Changing an antibody against SdhE

The target is the bacterial FAD assembly factor SdhE: MNSSAPVTSSSPPPTGRDENEIVDPLAARRRRLHYRSWHRGTKEADILIGGFCDKHLADWGEAEIQWYEQLLEETDVDIMAWAIGTAPVPERYQGEIMSAMQALDYLSTP

The starting antibody Fv, numbered sequentially along each chain: VH: DVQLQESGPGLVKPSQSLSLTCSVTGYSITSGDVWSWIRQFPGNKLEWMGYINFKGKTGFNPSLKSRFSITRDTSKNQFFLKLNSVTTEDTATYYCTRGDLLGLGIDFWGQGTSVTVSS VL: DIQLTQTTSSLSASLGDRVTISCRASQDISKRLNWYQQKPDGTVKLLIYYTDDLASGVPSRFTASGSGRDYSLAISNLEQEDIATYFCQQAIKSPDTFGGGTKLEIK

Structure prediction before any mutation:
């Protein structure tokens, strides 16, 4: 089942598991965040939150992922209002990631 | 009730600049949404030209090669198109529009103003 | 830029008919597709947004569907007021782009 690939092999991994590949230690958290970002329950929130996630998620390390995990626990009404700028951003969320969300450049007409 | 109305000259000479005004009533252009110019060429082809959003951020179709700009006057609730160095290929009907910030439709269109570029 | 193709440029039908207008994108647009009606006098109205949602005041005889690259608009029980040109528009990637239009005539 677990096959050892030769050191020089560049073949595709076997089905199921391939222990010779570099594993992203945050991969499970990225997959969960991607799913949560696109399943907010309204088209408006899905487009804004999901679109932001699609643009930035791959570039985040653990600190950014933790910040985003906390953000997604807030209501979509609040997240949308902060991102669009119709309500002030709470101090705990102020910073570079929120500024990127407010840039809206992940929408078709930012 | 939201209304958009285009105004400006109907005839412009080649190499000059085209300037158009969109006057908006019933909704403040700083309250939300995306405010755009769209033109329709003879033969019906539509071209999105660019936008100014409620925060004053702008963007434009790269096909216009920096000839195009949008500005606004929030005290008059108006936004403007300027297109430099026009040619006969810029002959079109010009529409100003309001669209949803998230791309969920362009729900208000002006009636359109015809512009001919000719010697 | 994302190209939208409406292969039927002109369509003739009778009152009461059902017609279907197609729009195909050059790539997957993930349902970010809107439909507009342009009357002969040049006025433009939003009909459908996000593939299949009716805009305010649009009669239920207008329906739409699609996914991926392929989208369609259907008009049932054609009425005289449906004489217009119909455009699709993608809203996923800047610059926004439109199909070439389908002109509907009542014979």
């Amino acid at each position: 089942m677990n096959s050892s690939a030769p050191v020089t092999s560049s073949s595709p991994p076997p089905t199921g598991r391939d222990e010779n590949e570099i594993v992203d230690p945050l991969a499970a958290r990225r997959r969960r965040l991607h799913y949560r970002s696109w399943h907010r329950g309204t088209k408006e929130a899905d487009i804004l939150i999901g679109g932001f996630c699609d643009k930035h998620l791959a570039d985040w390390g653990e600190a950014e992922i933790q910040w985003y995990e906390q953000l997604l626990e807030e209501t979509d009404v609040d997240i949308m209002a902060w991102a669009i700028g119709t309500a002030p951003v709470p101090e705990r969320y102020q910073g570079e990631i929120m500024s990127a969300m407010q840039a809206l450049d992940y929408l078709s007409t930012p | 009730d939201v209304q958009l109305q285009e105004s400006g000259p109907g005839l412009v000479k080649p190499s000059q600049s085209l300037s158009l005004t969109c006057s908006v009533t019933g909704y403040s252009i700083t309250s939300g949404d995306v405010w755009s110019w769209i033109r329709q060429f003879p033969g019906n082809k539509l071209e999105w030209m660019g936008y100014i959003n409620f925060k004053g951020k702008t963007g434009f179709n790269p096909s216009l090669k920096s000839r195009f700009s949008i500005t606004r006057d929030t005290s008059k609730n108006q936004f403007f198109l300027k297109l430099n160095s026009v040619t006969t290929e810029d002959t079109a009907t010009y529409y100003c529009t309001r669209g949803d910030l998230l791309g969920l439709g362009i729900d208000f269109w002006g009636q359109g103003t015809s512009v001919t570029v000719s010697s | 830029d994302i190209q939208l193709t409406q292969t039927t440029s002109s369509l003739s039908a009778s009152l009461g008919d059902r017609v279907t207008i197609s729009c195909r994108a050059s790539q997957d647009i993930s349902k970010r597709l809107n439909w507009y009606q342009q009357k002969p006098d040049g006025t433009v109205k939003l009909l459908i947004y996000y593939t299949d949602d009716l805009a305010s005041g649009v009669p239920s005889r207008f329906t739409a569907s699609g996914s991926g690259r392929d989208y369609s608009l259907a008009i049932s029980n054609l009425e005289q007021e449906d004489i217009a040109t119909y455009f699709c528009q993608q809203a996923i990637k800047s610059p926004d782009t439109f199909g070439g239009g389908t002109k509907l005539e009542i014979k």

All structures and binding outcomes here come from computation, and none has been measured.

What happens when light arginine 32, in CDR-L1, changes to lysine? The design is predicted to bind worse than its parent, the starting antibody, and is dropped. Arginine grazes target Trp38 and Ile47, while lysine rests against Ile47 alone. These contacts offer no clear reason for the loss.

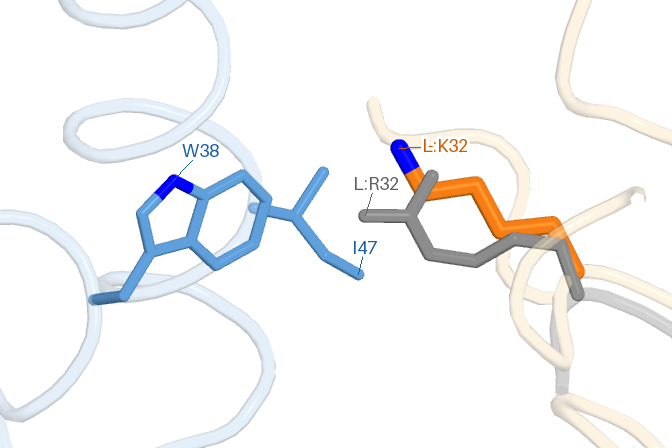
Light arginine 32 to lysine near target Trp38 and Ile47, with the old side chain gray, the new one orange and target residues blue. Each close-up shows one of several predicted models, with close polar atoms joined by dashes; some don't hold up in repeat predictions, and the text doesn't count them.

How does heavy phenylalanine 54 to isoleucine, in CDR-H2, fare? Computed binding goes down, so phenylalanine stays. Its ring lies against target Ile84, which isoleucine only brushes. Both are hydrophobic, suggesting that the ring's reach and broad face matter.

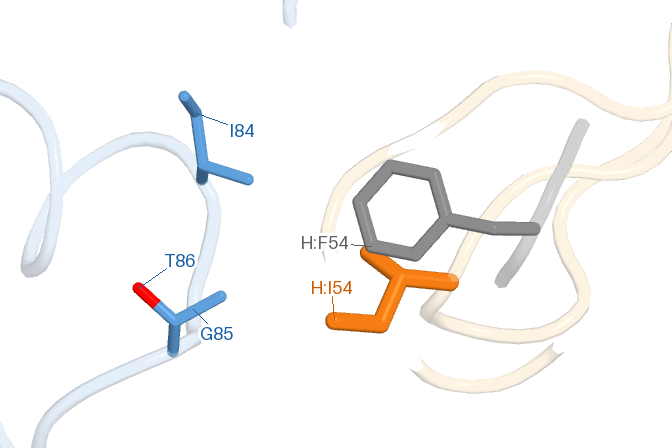
Heavy phenylalanine 54 to isoleucine beside target Ile84, Gly85 and Thr86.

What about light tyrosine 50 to arginine, in CDR-L2? It brings a large predicted loss and is discarded. Tyrosine packs against target Lys43 and Ile47, whereas the arginine design has no reliable modelled pose. Replacing an aromatic ring with a positive charge beside a lysine is a plausible cause.

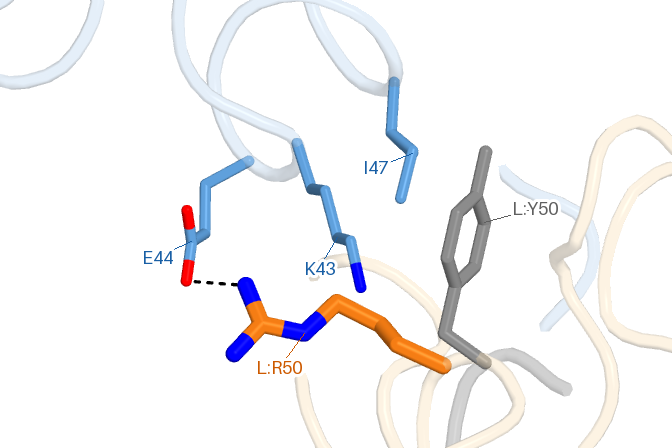
Light tyrosine 50 to arginine near target Lys43, Glu44 and Ile47.

What does heavy glycine 32 to threonine, in CDR-H1, do? This design is a better predicted binder and becomes the parent. Glycine has no steady contact, but threonine reaches target Ile84. That added packing may explain the gain, although heavy Val34 loses its contact with target Thr109.

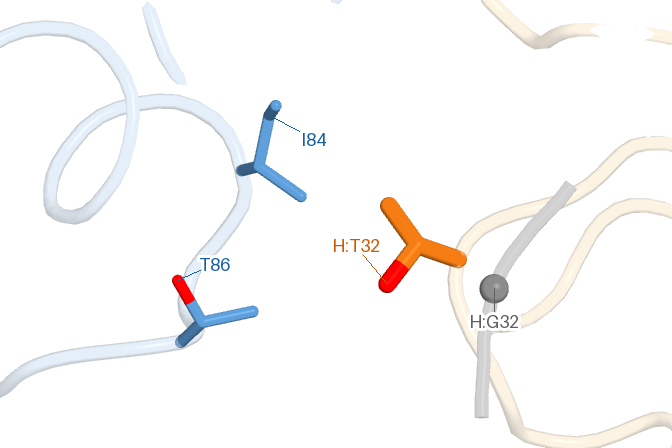
Heavy glycine 32 to threonine beside target Ile84 and Thr86.

Does heavy leucine 101 to isoleucine, in CDR-H3, make a difference? Computed binding is about level, and leucine is kept. Leucine touches target Ile84, Leu104 and Leu107, while isoleucine retains only Ile84. The position seems to tolerate a differently branched hydrophobic side chain.

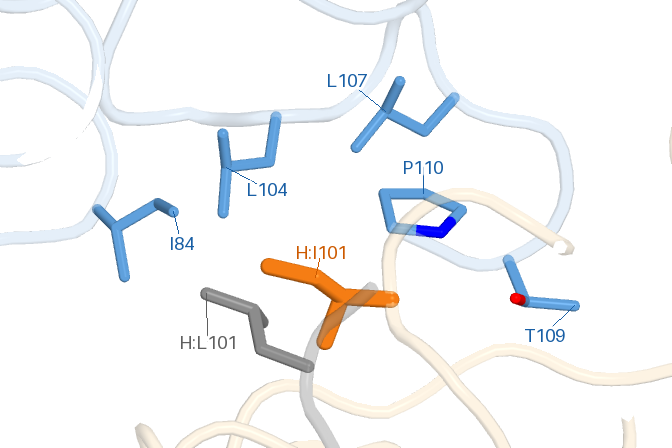
Heavy leucine 101 to isoleucine among target Ile84, Leu104, Leu107, Thr109 and Pro110.

And heavy leucine 104 to aspartate, also in CDR-H3? The design is expected to be a much weaker binder and is set aside. Leucine lies against target Lys43, Glu44 and Ile47; with aspartate, the placement of the antibody becomes uncertain. A short, charged side chain probably covers Ile47 poorly and may repel Glu44.

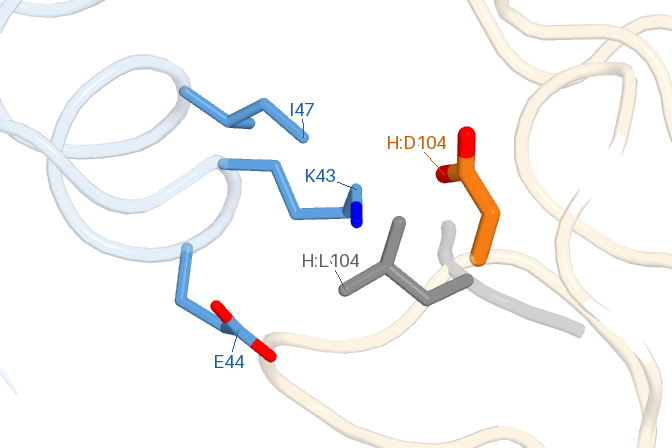
Heavy leucine 104 to aspartate, laid onto the parent's pose, near target Lys43, Glu44 and Ile47.

What follows from light arginine 32 to glycine with light lysine 93 to leucine, in CDR-L1 and CDR-L3? Computed binding goes down sharply, and neither is kept. Glycine gives up arginine's packing on target Ile47, while light residue 93 skims target Ser108 either way. The pose shifts: heavy Val34 meets target Pro110, but heavy Thr32 leaves target Ile84 and heavy Leu101 leaves target Leu107. The lost packing may contribute, though the two changes cannot be separated.

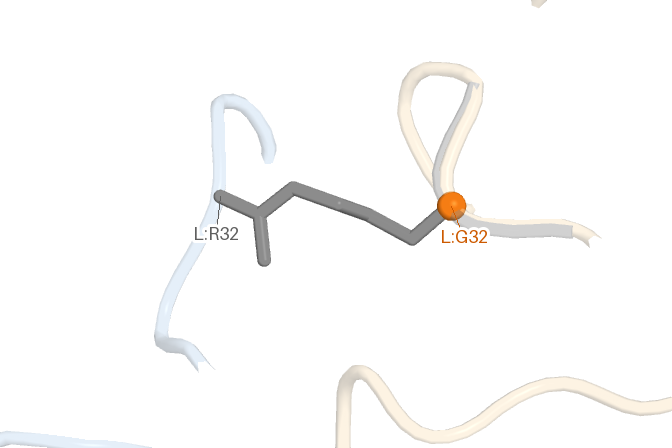
Light arginine 32 to glycine, with the parent laid onto the new pose and no target residue close enough to draw.

How do heavy asparagine 53 to histidine and light lysine 31 to isoleucine, in CDR-H2 and CDR-L1, turn out? The pair is predicted to bind far worse and is dropped. Asparagine hydrogen-bonds to the backbone of target Pro110, a bond histidine does not make. Light residue 31 has no steady contact in either form. Light Asp52 gains a salt bridge to target Lys43. The missing hydrogen bond is one possible cause, but neither change is tested alone.

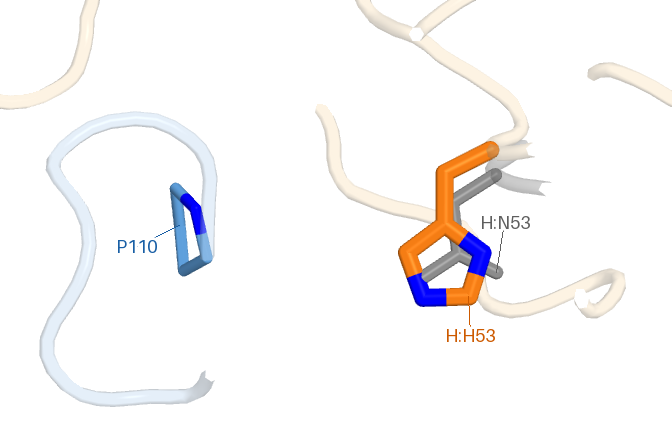
Heavy asparagine 53 to histidine near target Pro110.

What comes of light aspartate 53 to serine, in CDR-L2? Computed binding hardly moves, and the parent stands. The salt bridge with target Lys43 dwindles to a faint touch, and heavy Thr32 loses its packing on target Ile84. Neither contact appears essential.

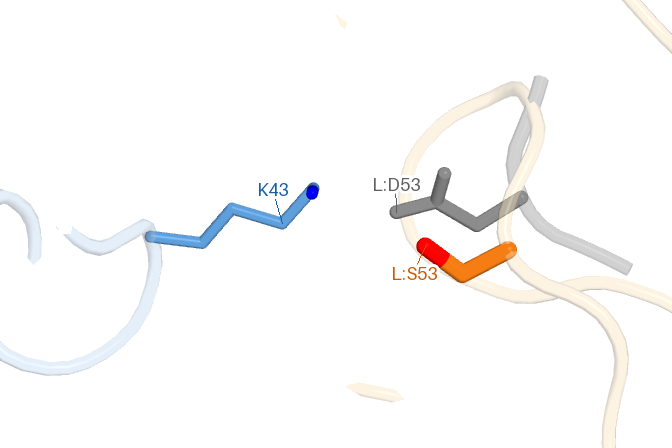
Light aspartate 53 to serine beside target Lys43.

What if heavy lysine 55, in CDR-H2, becomes glutamine? The design is predicted to bind about as well, so lysine remains. Both hydrogen-bond to the backbone of target Gln102, suggesting that a donor suffices without the charge. Heavy Lys57 also gains a bond to the backbone of target Ala103.

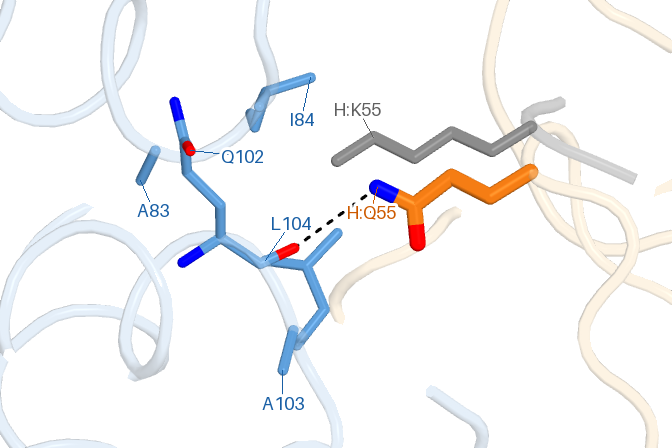
Heavy lysine 55 to glutamine near target Ala83, Ile84, Gln102, Ala103 and Leu104.

Where does heavy leucine 102 to valine, in CDR-H3, lead when paired with light tyrosine 50 to arginine? This is a far poorer predicted binder, and it is discarded. In the parent, the leucine nestles among target Glu44, Ile47, Leu48 and Leu107, and the tyrosine rests on target Lys43. No dependable pose emerges after the changes. The arginine alone already had that effect, so the shorter valine's role is unknown.

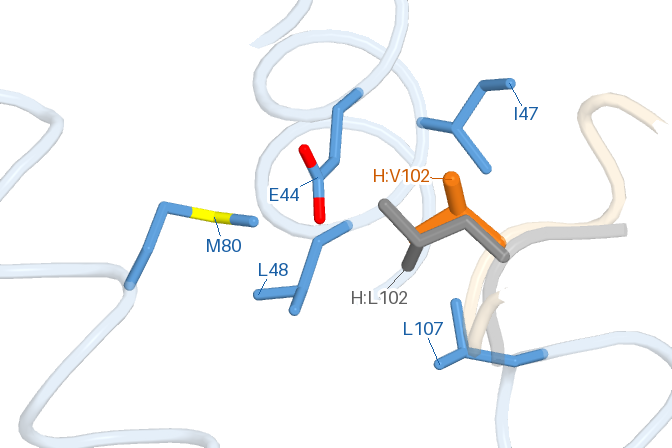
Heavy leucine 102 to valine among target Glu44, Ile47, Leu48, Met80 and Leu107.

What about heavy lysine 57 to glycine with light aspartate 96 to threonine, in CDR-H2 and CDR-L3? Computed binding goes up, and both pass into the new parent. Glycine sheds lysine's glancing contacts with target Ala103, Asp105 and Pro110. Aspartate only brushes target Ser108 and Thr109, whereas threonine packs against Pro110.

Heavy Trp48 and Ile106 now meet that proline too, and light Gln89 hydrogen-bonds to its backbone, while light Ala91 loses its backbone bond to target Ser108. Removing two charges may let the target's tail settle between the chains, though the credit belongs to the pair.

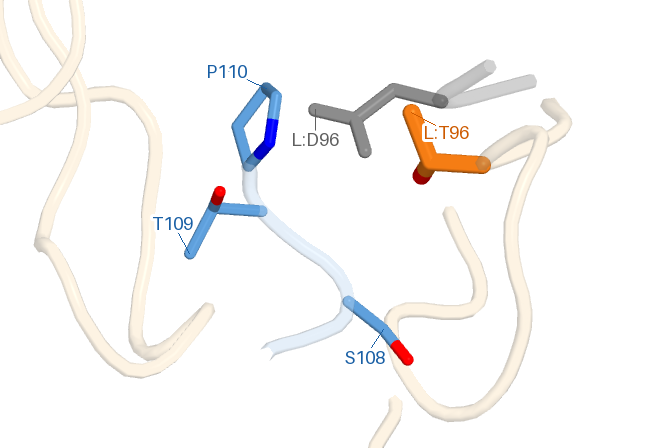
Light aspartate 96 to threonine beside target Ser108, Thr109 and Pro110.

How do heavy aspartate 100 to phenylalanine and light isoleucine 92 to leucine, in CDR-H3 and CDR-L3, compare with that parent? They give a large predicted loss and are dropped. Heavy residue 100 grazes target Thr109 and Pro110 in both forms, while light residue 92 loses its backbone hydrogen bond to target Ser108. Heavy Val34, Tyr51 and Asn53 pick up Ser108, and heavy Leu104 leaves target Lys43. These mixed shifts do not explain so steep a fall.

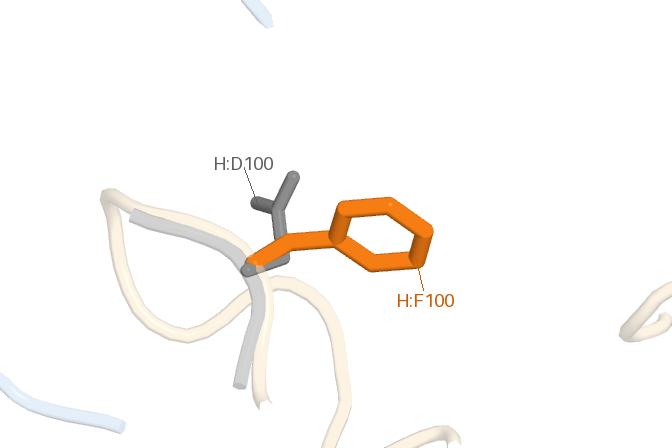
Heavy aspartate 100 to phenylalanine, with no target residue near enough to draw.

What results from heavy threonine 32 to asparagine with heavy valine 34 to isoleucine, both in CDR-H1? The design is expected to be a stronger binder and takes over as parent. Asparagine gives up threonine's contact with target Ile84. Valine touches target Thr109, while the larger isoleucine spans Ser108 and Pro110.

Heavy Tyr51 gains packing on target Ser108, and the backbone of light Ala91 bonds to target Thr109. Heavy Leu101 loses target Leu104, and light Ile92 loses its bond to Ser108. A closer fit around the tail may outweigh these losses, but neither change is isolated.

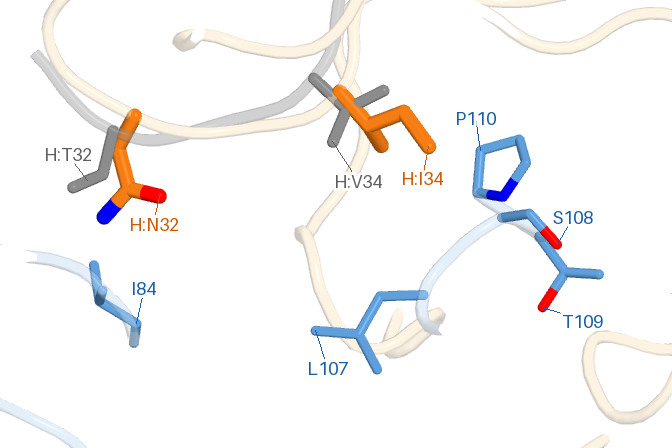
Heavy valine 34 to isoleucine and threonine 32 to asparagine near target Ile84, Leu107, Ser108, Thr109 and Pro110.

What happens with heavy serine 36 to threonine and light threonine 96 to proline, in CDR-H1 and CDR-L3? The design is predicted to bind much worse, so the parent stays. Heavy residue 36 loses its faint touch on target Pro110, and light residue 96 switches from Pro110 to Thr109. Light Ile92 regains its bond to target Ser108, but heavy Ile34 and Tyr51 lose that serine, and heavy Leu101 loses target Leu107. Together the changes appear to unseat the tail.

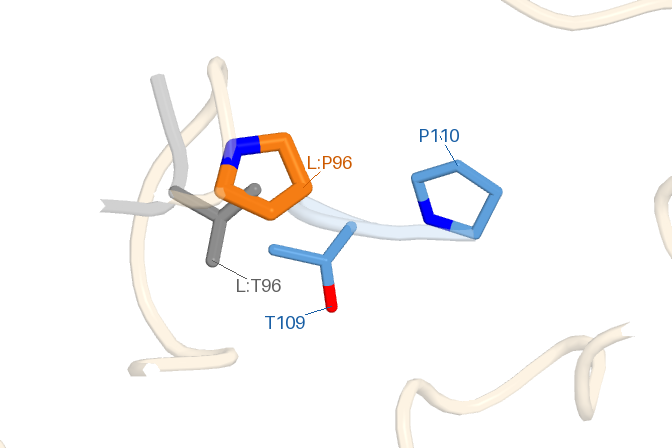
Light threonine 96 to proline beside target Thr109 and Pro110.

And heavy serine 36 to isoleucine, in CDR-H1, with heavy leucine 101 to tyrosine, in CDR-H3? Computed binding goes down steeply, and neither is carried forward. Tyrosine keeps leucine's contacts with target Ile84 and Leu107, while isoleucine loses serine's slight touch on target Pro110. Heavy Ile34 and Tyr51 again leave target Ser108, and heavy Leu104 leaves target Lys43. Both designs that enlarge heavy Ser36 fare badly, hinting at limited room, though each carries a second change.

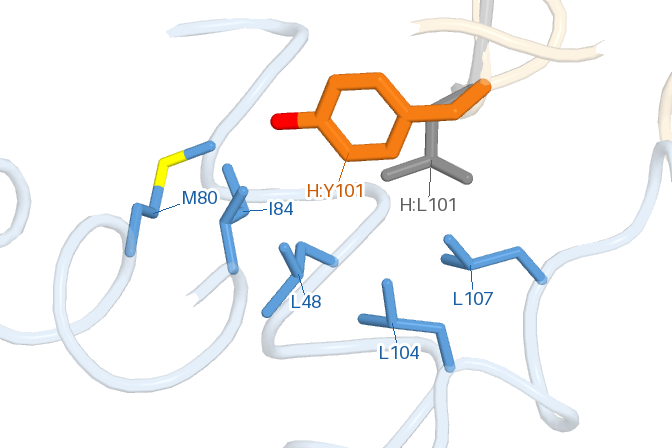
Heavy leucine 101 to tyrosine among target Leu48, Met80, Ile84, Leu104 and Leu107.

Which design comes out best? It is the one carrying heavy glycine 32 to asparagine, heavy valine 34 to isoleucine, heavy lysine 57 to glycine and light aspartate 96 to threonine. It is predicted to bind far better than the start, with a confidently modelled interface.

Its sequence: VH: DVQLQESGPGLVKPSQSLSLTCSVTGYSITSNDIWSWIRQFPGNKLEWMGYINFKGGTGFNPSLKSRFSITRDTSKNQFFLKLNSVTTEDTATYYCTRGDLLGLGIDFWGQGTSVTVSS VL: DIQLTQTTSSLSASLGDRVTISCRASQDISKRLNWYQQKPDGTVKLLIYYTDDLASGVPSRFTASGSGRDYSLAISNLEQEDIATYFCQQAIKSPTTFGGGTKLEIK

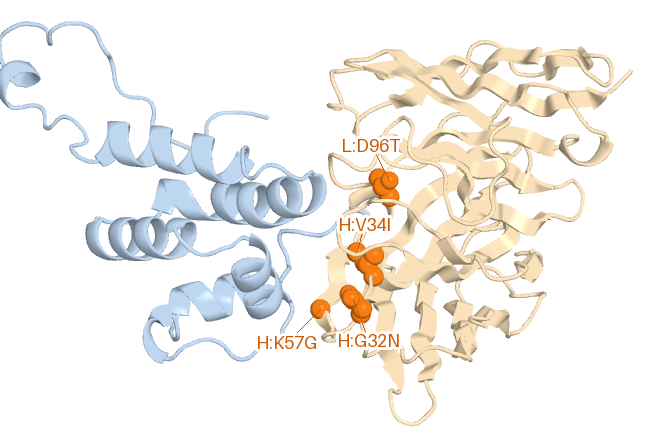
The whole final complex, with the target pale blue, the antibody pale orange and side chains that differ from the start as orange spheres.

What does SdhE want from a binder? The predictions favor hydrophobic and aromatic cover over target Lys43, Glu44, Ile47 and Leu48, supplied by heavy Leu102, heavy Leu104 and light Tyr50, with light Arg32 also against Ile47. Around target Ile84, Leu104 and Leu107, they favor a ring at heavy 54 and leucine or isoleucine at heavy 101.

The target's tail, Ser108 to Pro110, appears to suit uncharged packing from heavy Ile34, Trp48, Tyr51 and Ile106 and light Thr96, with hydrogen bonds from light Gln89 and Ala91. Heavy 55 accepts either donor tried, and the salt bridge from light Asp53 seems optional.

The predictions most clearly disfavor aspartate at heavy 104 and arginine at light 50, and also weigh against shortening light Arg32 or heavy Phe54. Paired changes suggest caution about enlarging heavy Ser36, placing proline at light 96, or replacing heavy Asn53, heavy Asp100 or light Ile92.